# Nanobody variants against a bacterial MmcQ/YjbR family DNA-binding protein

The target, an MmcQ/YjbR family DNA-binding protein: MADADMLRSLALSLEGASEAPHFDRAAFKVRRIFATLAADGLTANFKFAPDEQQFKCEMLPHAFSPVQNAWGRQGWTTAVLSELEEADLRDALETAWRHALPGRRRT

The starting nanobody, numbered sequentially along its chain: QVQLQESGGGLVQPGGSLRLSCAASGFIDDYTIMSWVRQAPGEGREWVSRIVFHGDRTYYADSVKGRFTIARDNVKNTLYLLMDSLKSDDTAVYYCARLTLDPETGRVHRYWGQGTQVTVSS

The predicted pose of the binder on its target:
Amino acid sequence: MADADMLRSLALSLEGASEAPHFDRAAFKVRRIFATLAADGLTANFKFAPDEQQFKCEMLPHAFSPVQNAWGRQGWTTAVLSELEEADLRDALETAWRHALPGRRRT
Amino acid sequence: QVQLQESGGGLVQPGGSLRLSCAASGFIDDYTIMSWVRQAPGEGREWVSRIVFHGDRTYYADSVKGRFTIARDNVKNTLYLLMDSLKSDDTAVYYCARLTLDPETGRVHRYWGQGTQVTVSS
């Protein structure tokens, strides 16, 4: 039961996150864009690692699917917001945000 | 290393019940999805049921909804499939499967059991 307003609120609660226009979508970024929201507010895209994408898509195959192109093969994943509960949305945002954090020492 | 061992299959009459078990070695945590998948003779594998350990959410294929129940015993590290109101088209080899995400590396690992035969015959 997620929607665009919930996504925006949760995304902007993440440390360092900001919102800016990106083509016809809203984009959320820290160092780089980790999530975008479609103009109609019905879907969102998240940047996961490819294996995390596999996990999300197997966990909730009705909600998550890879973007159908080279971006999808790199981990970009579309979610149908009305098919996510708040916990699923929060987890997706945190997962994507973590990958977008500034480079820290490699450990 | 994770190993999965199914048991509890057998011959049962239509309308009967069975309980399948999947004993898993290794730790089960919130980064785990476990599933039952079945394969009838001459067919591909068909997903039956899934448990997402994060949030303890369970899902069922339409063909088994209301008849099958997936459950777990955290103490014994065992996954169950309770099958009621069995029909002849439930005849298949039933496999336990596990998908685990390592949150530190972001890598997933998939494991399959050897399968247990369920035969529903009048």

All structures and outcomes here come from comparing computed models, not from measurement.

## 1. Val52Ile and Gly106Asp

What happens when the binder takes Val52Ile in CDR2 and Gly106Asp in CDR3? The pair is predicted to be harmless but no help, so the starting design remains the baseline.

Ile52 rests against target Met59 just as valine does. Gly106 only grazes target Asp51 and Glu52, whereas Asp106 forms a salt bridge with target Arg98 while pressing against the like-charged Glu52. Attraction and repulsion may cancel.

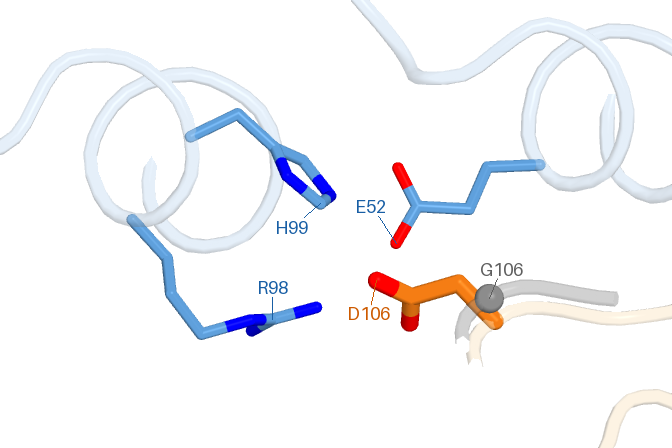
Gly106Asp beside target Glu52, Arg98 and His99, with the old side chain gray, the new one orange and target residues blue. These views use one predicted model apiece and draw its polar contacts as dashes; the text follows the consensus of the predictions, so the two can differ.

## 2. Gly55Arg

How does Gly55Arg in CDR2 fare? Predicted affinity is lower. Gly55 has no stable contact with the target, and with arginine there the binder cannot be placed reliably, so contacts do not explain the loss.

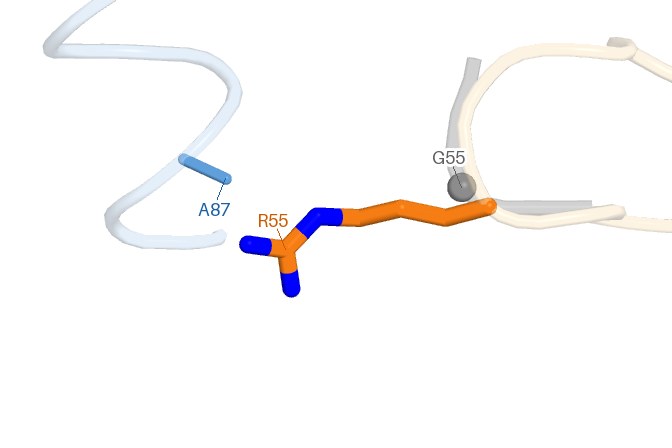
Gly55Arg overlaid on the baseline pose, near target Ala87.

## 3. Leu99Asp and Arg110Tyr

What about two CDR3 mutations, Leu99Asp and Arg110Tyr? The calculation strongly disfavors them.

In the baseline, Leu99 lies against target Phe55 and Glu58, and Arg110 forms a salt bridge with that glutamate. The variant has no dependable pose. Adding a negative charge near Glu58 and removing its positive partner could each hurt, but the effects cannot be separated.

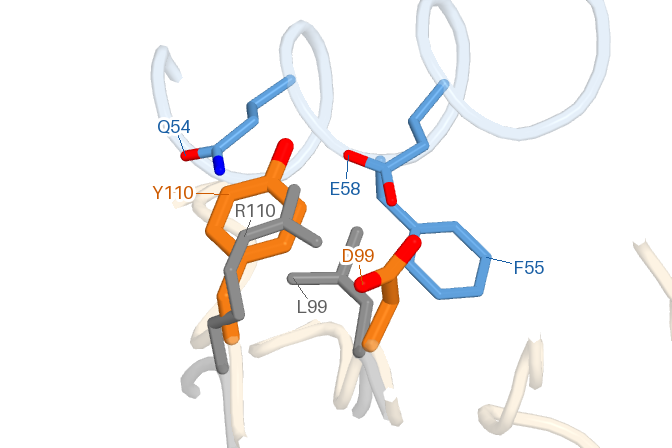
Leu99Asp and Arg110Tyr overlaid on the baseline pose, with target Gln54, Phe55 and Glu58.

## 4. Arg57Lys

Does Arg57Lys in CDR2 make a difference? It is predicted to be very harmful. Arg57 pairs with target Asp88, while the lysine variant's placement is uncertain. Since the charge is unchanged, arginine's reach or its broad hydrogen-bonding tip probably matters.

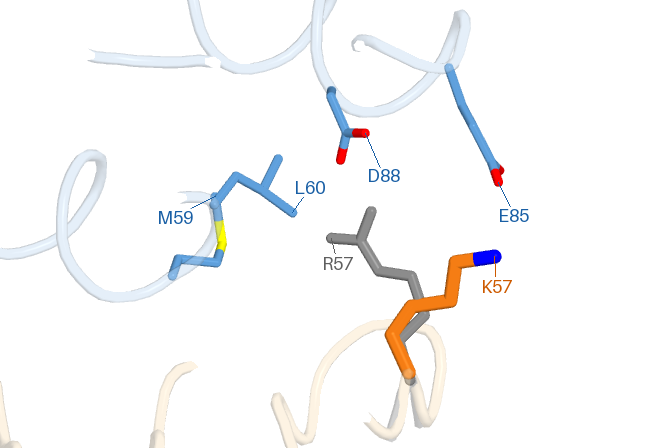
Arg57Lys overlaid on the baseline pose, with target Met59, Leu60, Glu85 and Asp88.

## 5. Val108Ala

What does Val108Ala do in CDR3? Predicted affinity is higher, and this variant becomes the baseline.

Alanine keeps the backbone hydrogen bond and packing with target Asp51 but gives up valine's contact with target Phe55. Elsewhere, binder Arg50 trades target Met59 and Pro61 for Glu58, binder Arg57 meets target Leu60, and binder Tyr59 hydrogen-bonds to the Met59 backbone. The smaller side chain may let the whole binder settle differently.

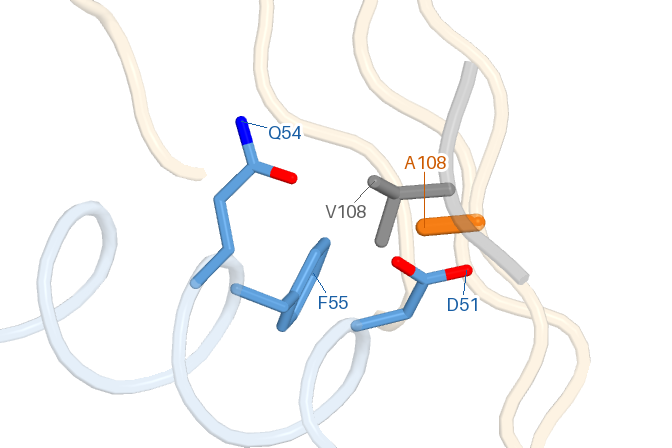
Val108Ala with target Asp51, Gln54 and Phe55.

## 6. Arg107Leu

And one residue earlier in the loop, Arg107Leu? This is predicted to be very harmful. Arg107 only brushes target Asp51, yet the leucine variant finds no convincing pose. So light a contact explains little, though positive charge may count near this acidic surface.

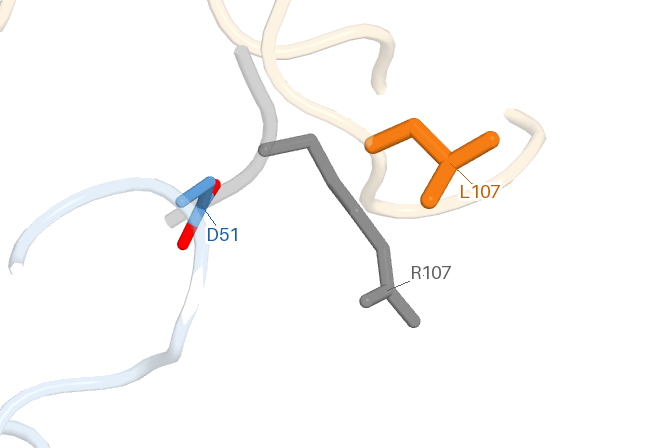
Arg107Leu with target Asp51.

## 7. Ala108Arg

How does CDR3 respond to Ala108Arg? Predicted affinity is far lower. Alanine sits against target Asp51, held by a backbone hydrogen bond, while arginine leaves the binding geometry unresolved. Given that alanine also outranks valine, space here is probably tight, even for a complementary charge.

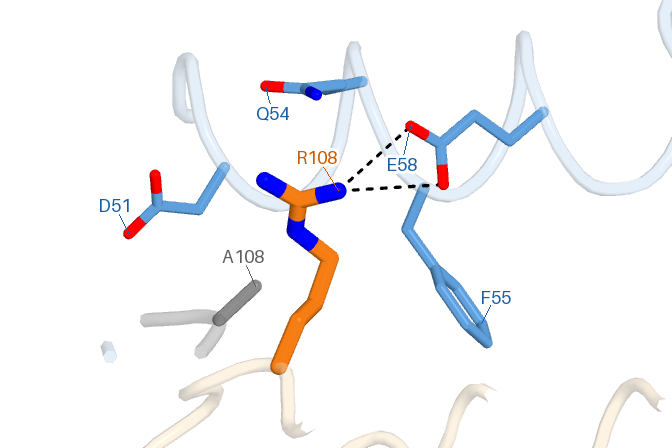
Ala108Arg with target Asp51, Gln54, Phe55 and Glu58.

## 8. Gly106Arg

What if the arginine enters CDR3 as Gly106Arg? The calculation disfavors it.

Glycine skims target Ala49, Asp51 and Glu52. Arginine makes a salt bridge with Glu52 and a hydrogen bond to target Thr95, but also approaches the positive target Arg98. Repulsion, bulk or lost backbone freedom may outweigh the new bonds.

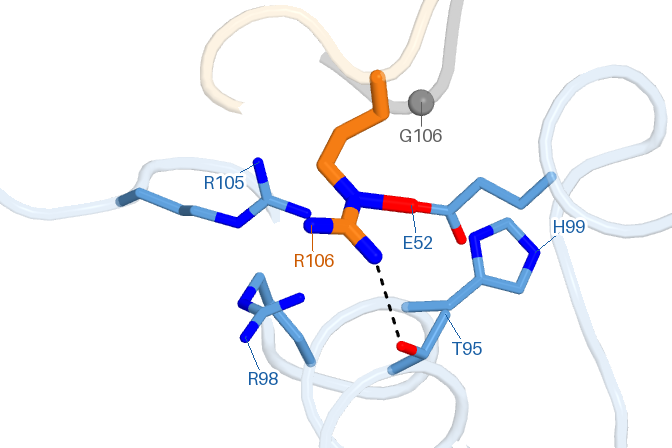
Gly106Arg with target Glu52, Thr95, Arg98, His99 and Arg105.

## 9. Leu101Lys and Ala108Asn

What comes of combining Leu101Lys and Ala108Asn in CDR3? Together they are predicted to be very harmful.

The baseline sets Leu101 against target Glu52 and Phe55, and Ala108 against target Asp51. No trustworthy pose emerges for the variant. Lysine may suit the aromatic ring poorly, or asparagine may be too large, but neither can be singled out.

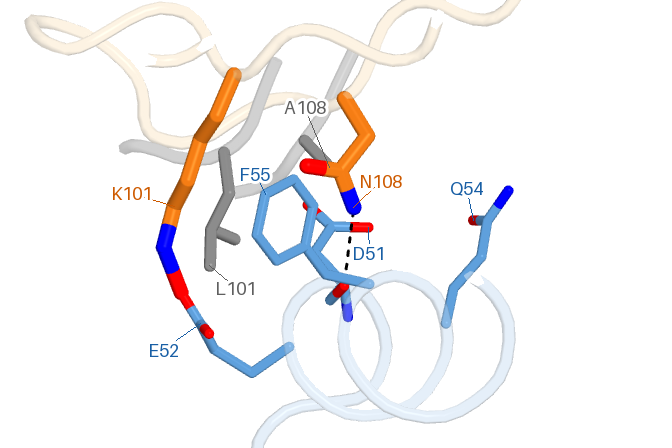
Leu101Lys and Ala108Asn with target Asp51, Glu52, Gln54 and Phe55.

## 10. Val52His

Where does Val52His in CDR2 lead? To much lower predicted affinity. Valine touches target Met59, as isoleucine does in the first variant, whereas histidine leaves the complex uncertain. The methionine seems to prefer an aliphatic neighbor to a polar ring.

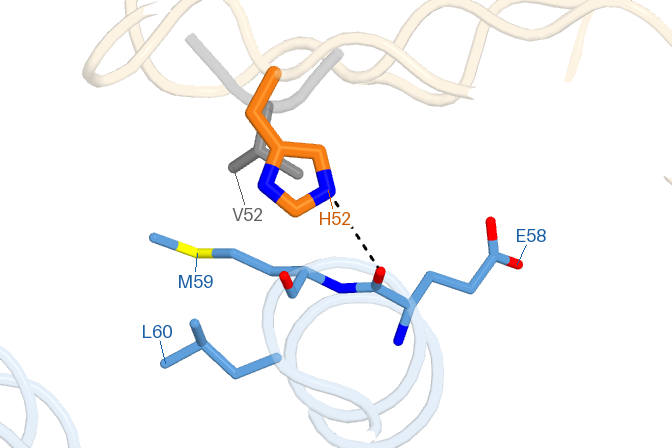
Val52His with target Glu58, Met59 and Leu60.

## 11. Gly55Arg and Asp102Asn

What happens when Gly55Arg in CDR2 comes with Asp102Asn in CDR3? The pair is predicted to be helpful, and both mutations join the baseline.

Arg55 forms a salt bridge with target Glu85, where glycine had no lasting partner. Binder position 102 makes no persistent contact before or after, though shedding a negative charge could help against an acidic surface. Recall that Gly55Arg alone is disfavored in the starting design. Its effect may depend on Ala108 or Asn102, or Asn102 may supply the gain.

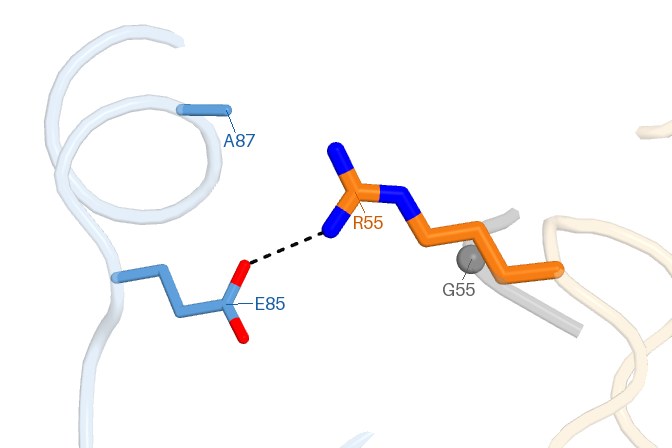
Gly55Arg with target Glu85 and Ala87.

## 12. Gly106Tyr

How does an aromatic ring in CDR3, Gly106Tyr, compare? It is disfavored by the calculation.

In place of glycine's glancing contacts, tyrosine leans on target Glu52 and His99 and hydrogen-bonds to target Arg98. As with arginine here, added contacts do not improve the design. Large side chains may strain this part of the loop, while the smaller aspartate appears tolerated.

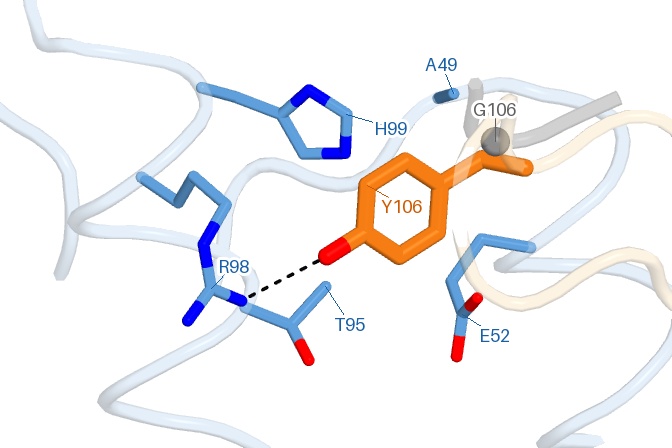
Gly106Tyr with target Ala49, Glu52, Thr95, Arg98 and His99.

## 13. Leu101Val

What is the effect of shortening a CDR3 side chain with Leu101Val? Predicted affinity is far lower. Leucine reaches target Glu52 and Phe55, but the valine variant cannot be positioned with confidence. Valine may be too short to cover the same surface.

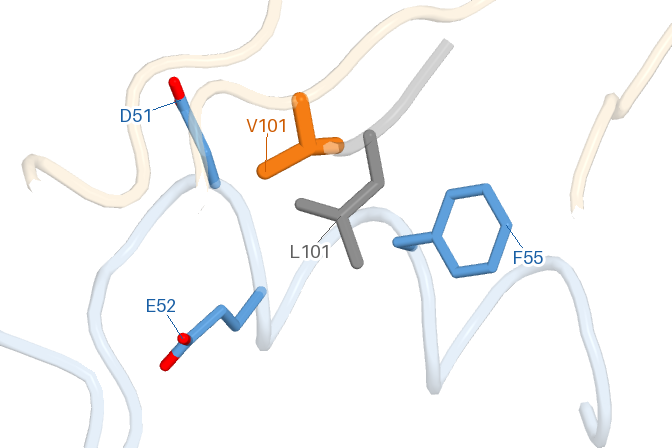
Leu101Val overlaid on the baseline pose, with target Asp51, Glu52 and Phe55.

## 14. Leu99Ile

Does it matter if CDR3 takes an isomer, Leu99Ile? The calculation strongly disfavors it. Both residues contact target Phe55, so the partner alone offers no explanation. Isoleucine branches closer to the backbone, which might disturb the fit or the loop's shape.

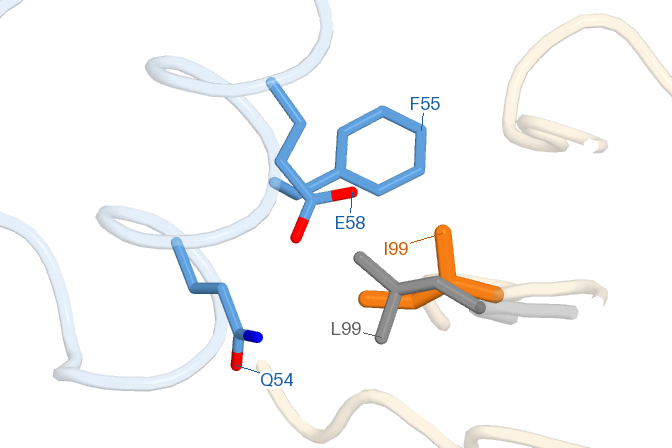
Leu99Ile with target Gln54, Phe55 and Glu58.

## 15. Leu101Tyr

What about enlarging a CDR3 side chain with Leu101Tyr? This is predicted to be harmful, though less so than valine.

Tyrosine retains the contacts with target Glu52 and Phe55. Binder Arg57 gains a salt bridge to target Glu85 and binder Tyr59 meets target His62, but binder Arg50 loses its hydrogen bond to the backbone of target Glu58. The ring may nudge the binder into a poorer fit.

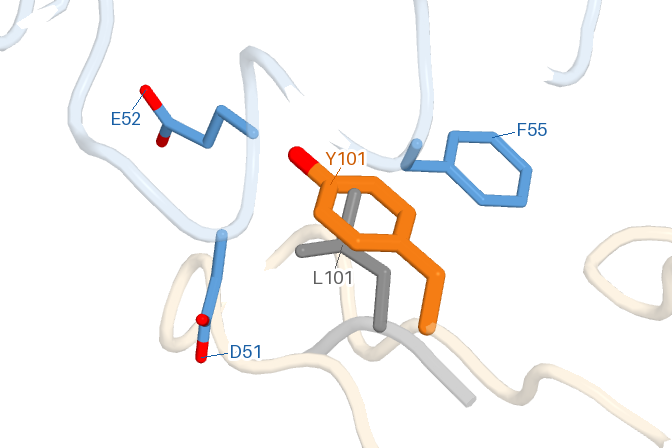
Leu101Tyr with target Asp51, Glu52 and Phe55.

## 16. Phe53Val

What follows from Phe53Val in CDR2? The calculation favors it, and it becomes the baseline.

Neither side chain consistently touches the target, so the effect is probably indirect. Neighboring His54 now rests on target Phe55. Binder Arg50 exchanges packing against target Glu58 for contact with Pro61 and a hydrogen bond to the Met59 backbone, while binder Arg57 leaves target Leu60 and Asp88. Removing the ring may allow CDR2 to rearrange.

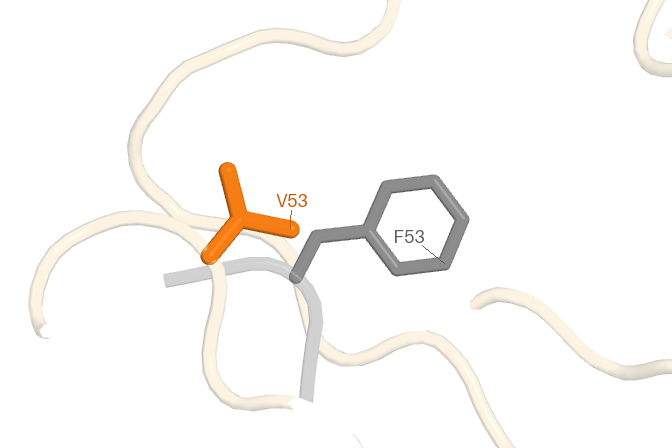
Phe53Val, with no target residue near enough to be drawn.

## The resulting design

The best design overall carries Phe53Val, Gly55Arg, Asp102Asn and Val108Ala: QVQLQESGGGLVQPGGSLRLSCAASGFIDDYTIMSWVRQAPGEGREWVSRIVVHRDRTYYADSVKGRFTIARDNVKNTLYLLMDSLKSDDTAVYYCARLTLNPETGRAHRYWGQGTQVTVSS

Its predicted affinity is far higher than that of the starting design, and its interface is modelled with confidence.

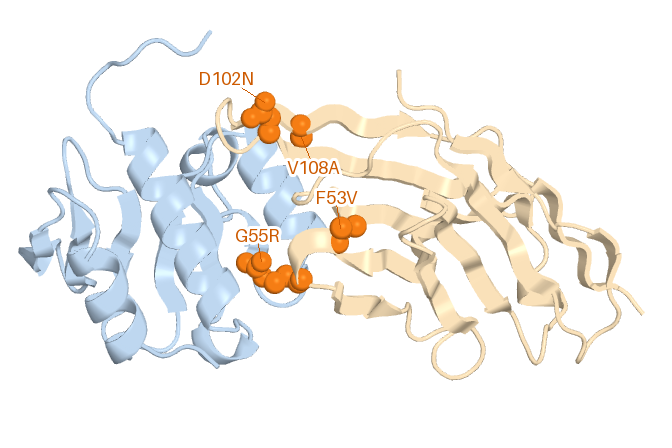
The final complex, with the target pale blue, the binder pale orange and the side chains that differ from the start as orange spheres.

## What does this target want from a binder?

The predictions favor closely fitted nonpolar side chains over the target helix bearing Phe55 and Met59. Binder Tyr31, Ile33, His54, Leu99 and Leu101 gather around Phe55, while Ile33 and Val52 cover Met59. Leucine is the preferred residue tried at binder positions 99 and 101, and valine or isoleucine suits 52.

Around this patch, they favor arginines facing acids. In the final model, binder Arg110, Arg55 and Arg57 pair with target Glu58, Asp88 and Glu85, respectively. Binder Arg50 hydrogen-bonds to the target backbone at Glu58 and Met59, and the backbones of binder Pro103 and Ala108 bond to target Arg98 and Asp51.

Elsewhere on the binder, the predictions favor alanine at 108, valine at 53 and keeping Arg107. They argue against bulk at 106 or 108, histidine at 52, and even the conservative-looking Arg57Lys, Leu99Ile and Leu101Val.